Designing a minibinder for a bacterial HxlR-type protein

How can a small helical protein cover a nonpolar patch while satisfying the charges around it? This site, on a bacterial HTH hxlR-type domain-containing protein, mixes aliphatic side chains, a tyrosine and glycine backbone with acidic and basic residues. All structures and binding outcomes here are computed predictions, and none has been measured.

Target sequence: MSPSHIDLSRLPKPSESDCRTTREILDLVGDKWTLYVVGTLSGGSRRFNELKREIEGISQRMLTLTLRGLERDGLVTRTVFPSIPPRVDYALTELGRTLLEPVTALIAWADDNKPAIAQARRRFDEEPDPALVPFQGVIHQRR

Starting binder: SELSKKLDKMYARQLRNLGPYLSEEEKAEFKKLFEKYKANPDPEEAQFKVIALFEEFAVKARRNQ

Computed backbone of the complex, before any changes:
Amino acid sequence: MSPSHIDLSRLPKPSESDCRTTREILDLVGDKWTLYVVGTLSGGSRRFNELKREIEGISQRMLTLTLRGLERDGLVTRTVFPSIPPRVDYALTELGRTLLEPVTALIAWADDNKPAIAQARRRFDEEPDPALVPFQGVIHQRR
Amino acid sequence: SELSKKLDKMYARQLRNLGPYLSEEEKAEFKKLFEKYKANPDPEEAQFKVIALFEEFAVKARRNQ
Repeated sequence: MSPSHIDLSRLPKPSESDCRTTREILDLVGDKWTLYVVGTLSGGSRRFNELKREIEGISQRMLTLTLRGLERDGLVTRTVFPSIPPRVDYALTELGRTLLEPVTALIAWADDNKPAIAQARRRFDEEPDPALVPFQGVIHQRR
Repeated sequence: SELSKKLDKMYARQLRNLGPYLSEEEKAEFKKLFEKYKANPDPEEAQFKVIALFEEFAVKARRNQ
């Protein structure tokens, strides 16, 4: 029996709380600062000031909020090393590392389909909106 | 440029940490794509593509473990 065989009748139905949690996670992955922080940490731990310098355009307030949210969701951990002065490192948790695969798959889908999306946009933008086209014989090209 | 220097430093760290888990072919691909995406004239797009590349190769490295 292939391990990919799934009996959908055995899956639990999500509660309203479960649906809200899913929406919150989807909102998280749609935030570019979250993606930049997670992507930077995929290459190893960083101190706050390293992240601030490495991520072009992020404010200190936005980085603080982003790290707090990631820590609250268990995707990032903050570790204090006893030195003088104390060193504080941020790193992906194992849960946070599991987020990388679905995010890269979504980005790959977008990259693979850029030509088709661009073509669809050009067709939409170049064709007259039927609701805006007046009578067929009244279109003037010169103004 | 300042962004290009930042991306170079980030790339060096990524390669140091991921490299033990990447084949020579994967490392060559990583470098080729990094240089391509870093060269994007739009700095916001360059940063986005490079960071997404880091995520992609972190996934590859993890799968090879």

The binder meets the target with helices 1 and 3. Each round makes one or more swaps in the incumbent, the best design so far. Target residues are marked as such, and all others belong to the binder.

Round 1. What does Q47L do in helix 3?

Result: Predicted binding is greatly reduced, so the starting design stays. Q47 lies against target Y36 and E56 and hydrogen-bonds to the latter's backbone. Leucine cannot make that bond, a possible cause, though the variant cannot be placed reliably.

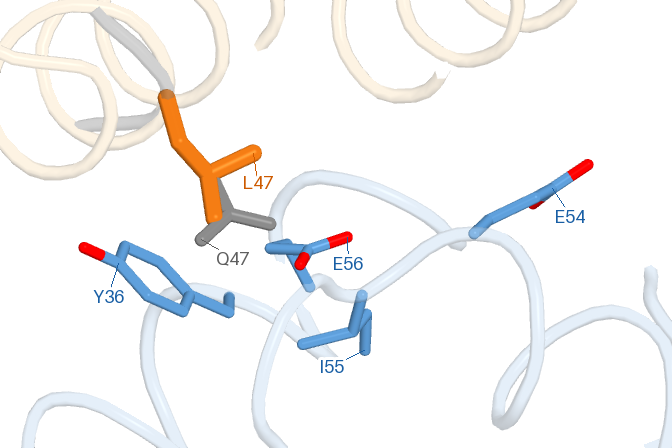
Q47L overlaid on the earlier pose near target Y36 and E56, with the old side chain gray, the new orange and target residues blue. The close-ups each come from a single predicted structure, whose polar contacts are dashed; the text follows the consensus of the predictions, so the two can differ.

Round 2. How do E44A and A58R fare in helix 3?

Result: They are predicted to destabilize the complex severely and are dropped. Alanine gives up a salt bridge to target K32, while arginine might crowd target S42 and L100, which A58 only grazes. The variant's binding geometry is too uncertain to confirm either explanation.

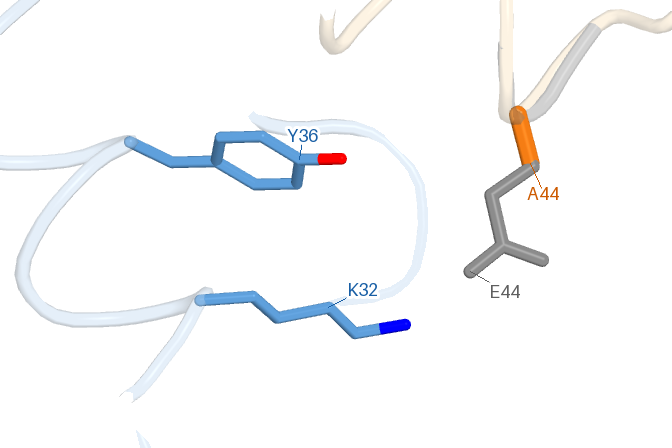
E44A overlaid on the earlier pose, beside target K32 and Y36.

Round 3. What follows from L18I in helix 1 with E55L in helix 3?

Result: Predicted affinity increases greatly, making this the incumbent. Position 18 still just brushes target S42. E55 hydrogen-bonds to the backbone of target G39, whereas L55 rests against target V38 and G39. Removing a charge from nonpolar surroundings may outweigh the lost bond, although neither swap is tested alone.

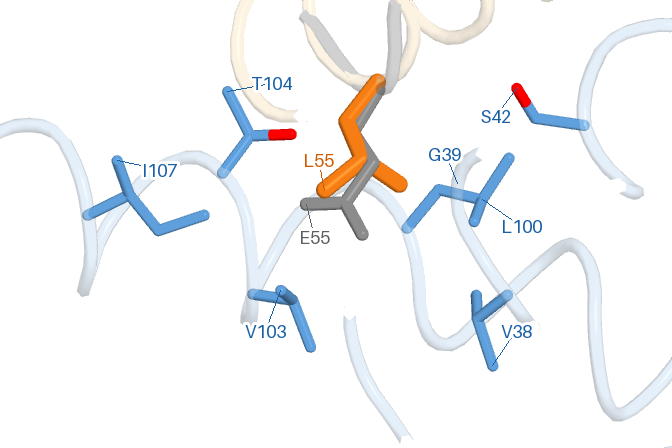
E55L among target V38, G39 and L100.

Round 4. What happens with R13Q in helix 1 and A52W in helix 3?

Result: Predicted binding is sharply reduced, and neither is kept. Glutamine forfeits salt bridges to target E50 and E54. Tryptophan extends from target I107 to target D111, which loses its bridge to K49. Either disruption of charge pairing could be responsible.

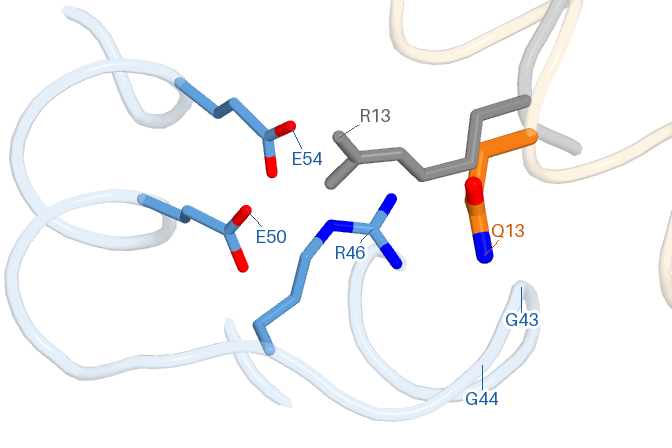
R13Q near target R46, E50 and E54.

Round 5. Do F48L and E56D in helix 3 help or hurt?

Result: Predicted affinity decreases, so the incumbent stands. Position 48 still touches target Y36, and position 56 target T104. Smaller side chains may fit less snugly, but the contacts do not explain the loss.

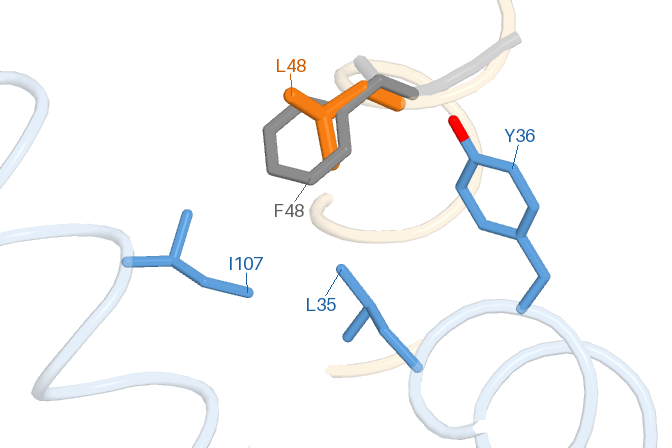
F48L beside target L35, Y36 and I107.

Round 6. What comes of Q47M and R63K in helix 3?

Result: Predicted binding is essentially unchanged, and the pair is not adopted. Methionine loses the backbone bond to target E56 but nestles against target Y36 and I55, perhaps compensating. That bond alone therefore seems unlikely to explain round 1. Lysine preserves the salt bridge to target E101.

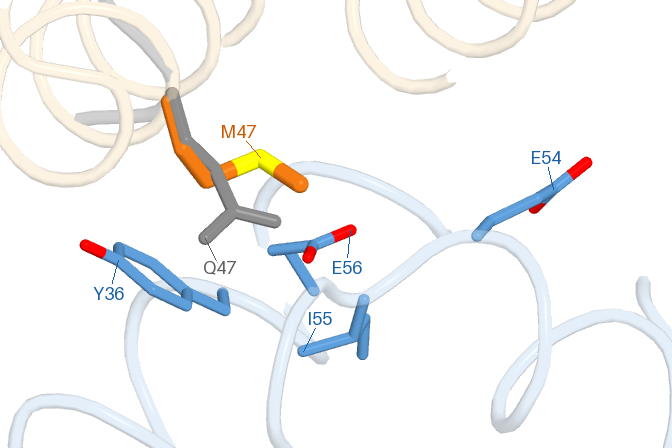
Q47M near target Y36, I55 and E56.

Round 7. How does the complex respond to Q14L in helix 1 and A58L in helix 3?

Result: Predicted affinity decreases steeply, and both are discarded. L14 touches target S42 and G43 without glutamine's hydrogen bonds to them, L58 presses on target S42 and L100, and R13 loses its bridge to target E50. Added packing apparently cannot repay the lost polar interactions.

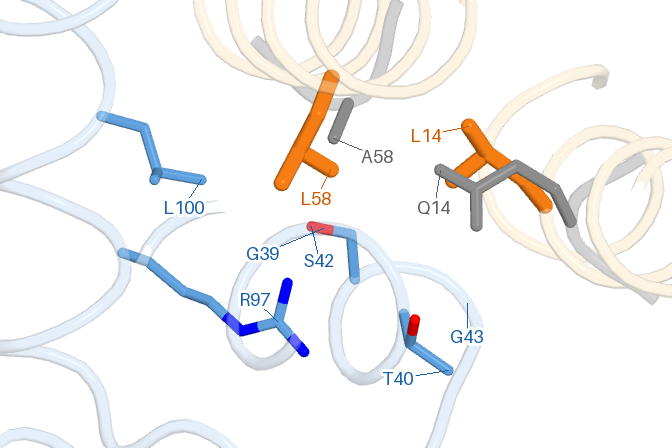
Q14L and A58L around target S42, G43 and L100.

Round 8. What is the effect of N17E alone, in helix 1?

Result: It is predicted to stabilize the complex and joins the incumbent. Glutamate keeps asparagine's contact with target G43 and also reaches target G44. Its length may help, as may its charge, with target R46 and R97 nearby.

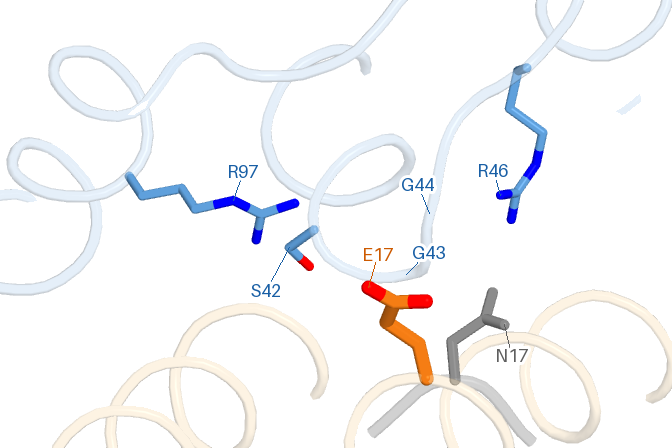
N17E near target G43, G44, R46 and R97.

Round 9. What about K6E in helix 1 with R62H in helix 3?

Result: Predicted binding is reduced, leaving the incumbent in place. K6 pairs with target E56 and hydrogen-bonds to the backbone of target R53. E6 instead forms a salt bridge with target R53 but approaches target E54, which probably repels it. Histidine also loses R62's bridge to target E94.

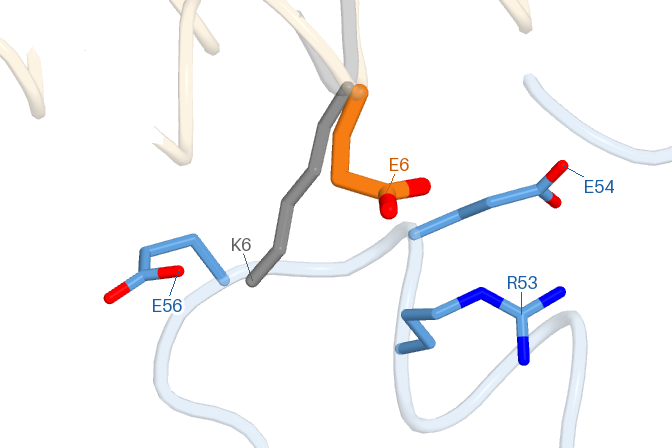
K6E beside target R53, E54 and E56.

Round 10. Where do E17L in helix 1 and E56T in helix 3 lead?

Result: The pair is predicted to destabilize the complex and is set aside. Leucine touches target G43 but no longer target G44, and threonine nearly loses contact with target T104. Both positions may benefit from glutamate's reach.

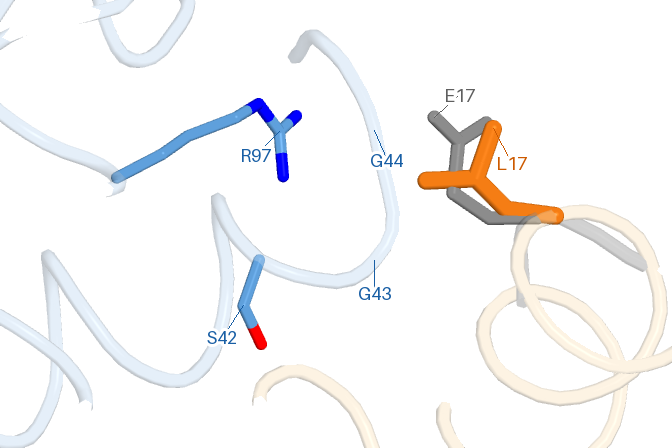
E17L near target G43, G44 and R97.

Round 11. How do L3F in helix 1 and L55F in helix 3 perform?

Result: Predicted binding is improved, and both are carried forward. Position 3 stays against target E56. F55 keeps target V38 and G39 and adds target L35, L100 and V103, while E17 gains a salt bridge to target R97. Fuller nonpolar packing is a plausible cause, though the swaps are not separated.

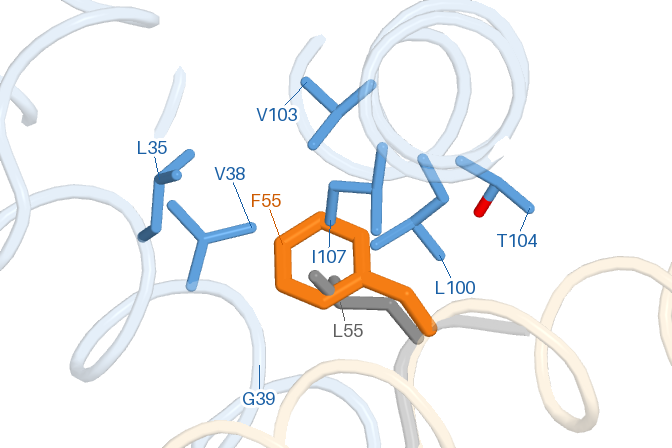
L55F among target L35, V38, G39, L100 and V103.

Round 12. What do V59I and R62E do near the end of helix 3?

Result: Predicted affinity decreases, so neither stays. Isoleucine adds target T104 to valine's contacts with target L100 and E101. Position 62 switches its salt bridge from target E94 to target R97, and E17 loses that arginine, suggesting that the binder's glutamates compete.

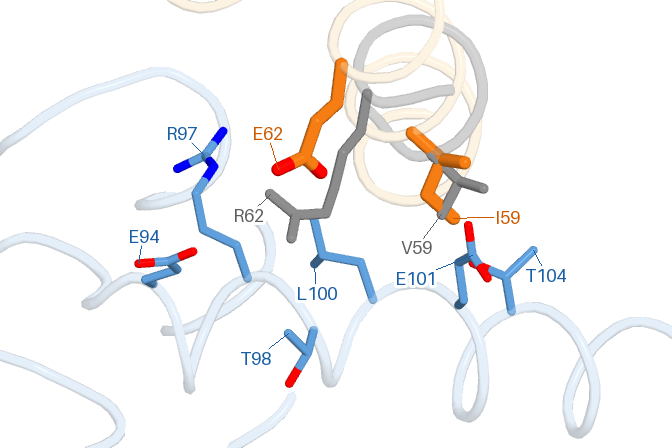
V59I and R62E near target E94, R97, L100 and T104.

Round 13. How does helix 3 take Q47P with R62V?

Result: Predicted binding is greatly reduced, and the incumbent holds. Proline loses target E56, only skims target Y36 and may distort the helix. Valine makes no lasting contact where arginine engages target E94 and R97.

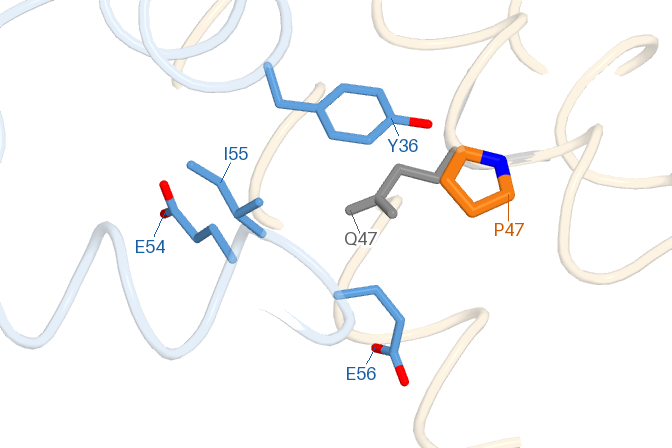
Q47P beside target Y36 and E56.

Round 14. What happens with E26Q in helix 2 and F55I in helix 3?

Result: Predicted affinity is about level, so the incumbent remains. Neither residue at 26 engages the target steadily. I55 gives up target L35 and V38 but retains target G39, L100 and V103, suggesting that a ring is not essential.

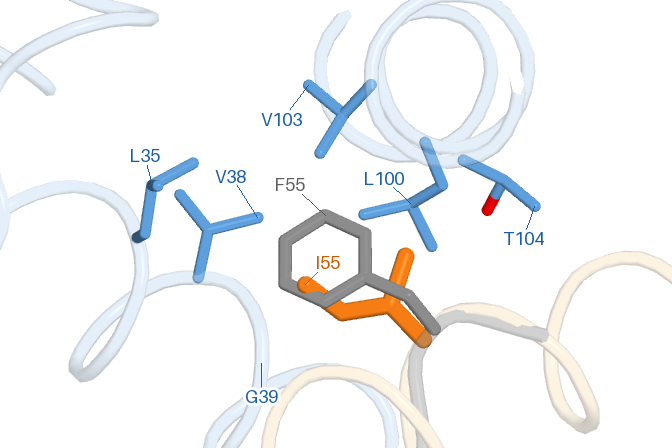
F55I among target G39, L100 and V103.

Round 15. What do K6R and Q14T bring to helix 1?

Result: They are predicted to destabilize the complex and are not retained. Arginine preserves lysine's hydrogen bond and salt bridge, while its packing shifts from target R53 to target E54. Threonine loses the hydrogen bonds to target S42 and G43, the likelier cost in light of round 7.

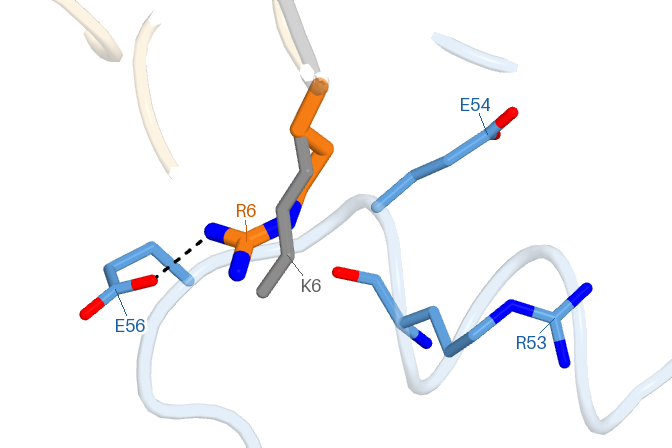
K6R beside target R53, E54 and E56.

Round 16. How does I51W alone fare in helix 3?

Result: Predicted affinity decreases sharply, and isoleucine stays. Tryptophan adds target L35 and I107 to the existing contacts with target Y36 and G39, but F3, K6 and M10 all lose some packing. Its bulk may push helix 1 out of position.

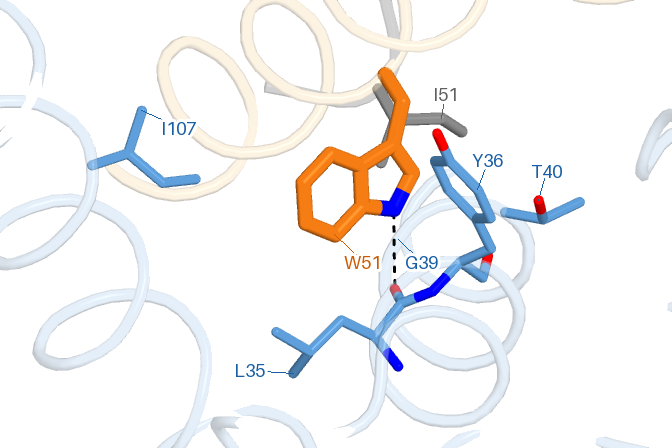
I51W among target L35, Y36, G39 and I107.

Round 17. What if K49R accompanies F55I in helix 3?

Result: Predicted binding is roughly unchanged, and the incumbent is kept. Arginine gains a salt bridge to target D111 but, like lysine, sits near positively charged target K114. I55 holds target L35, G39 and L100 while releasing target V38 and V103. The changes may offset each other or simply be small.

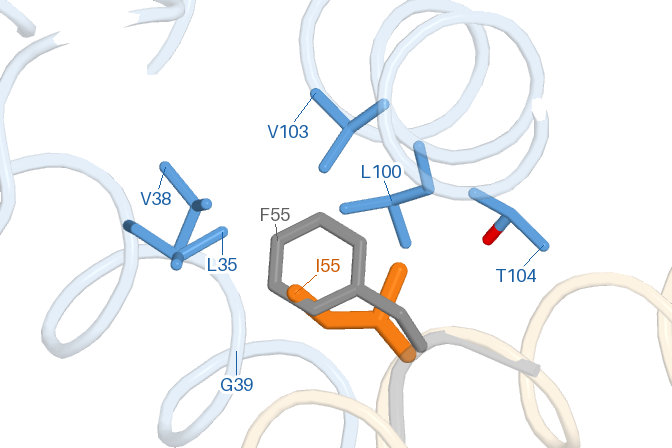
F55I beside target L35, G39 and L100.

The best design is that of round 11, carrying L3F, N17E, L18I and E55F relative to the start. Its predicted binding is greatly improved, and its interface is modelled with confidence.

Final binder: SEFSKKLDKMYARQLREIGPYLSEEEKAEFKKLFEKYKANPDPEEAQFKVIALFFEFAVKARRNQ

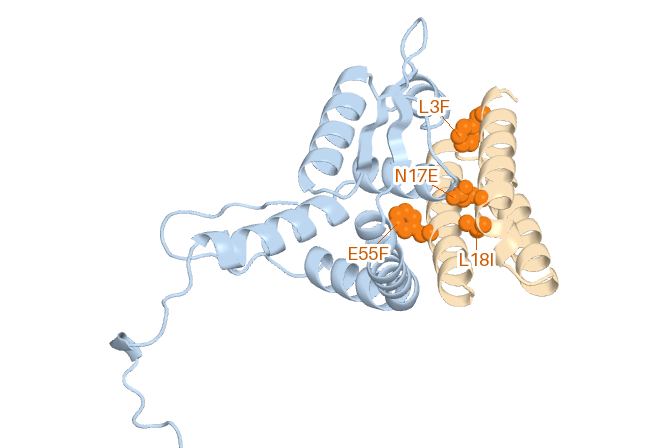
The final complex, with the target pale blue, the binder pale orange and side chains that differ from the start as orange spheres.

What does this target want from a binder? The predictions favor a nonpolar side chain at 55, with phenylalanine or isoleucine covering the patch around target G39 and L100. Nearby, they favor retaining F48, I51, A52 and V59, with glutamine or methionine at 47 against target Y36.

Around that core they favor polar partners: K6 for target E56, R13 for target E50 and E54, Q14 for target S42 and G43, E17 near target G44 and R97, E44 for target K32, R62 for target E94, and a positive charge at 63 for target E101. Most of these preferences are inferred from paired swaps. The predictions argue against giving up those polar contacts, shortening the binder's E56, putting leucine or proline at 47, or crowding position 51 with tryptophan.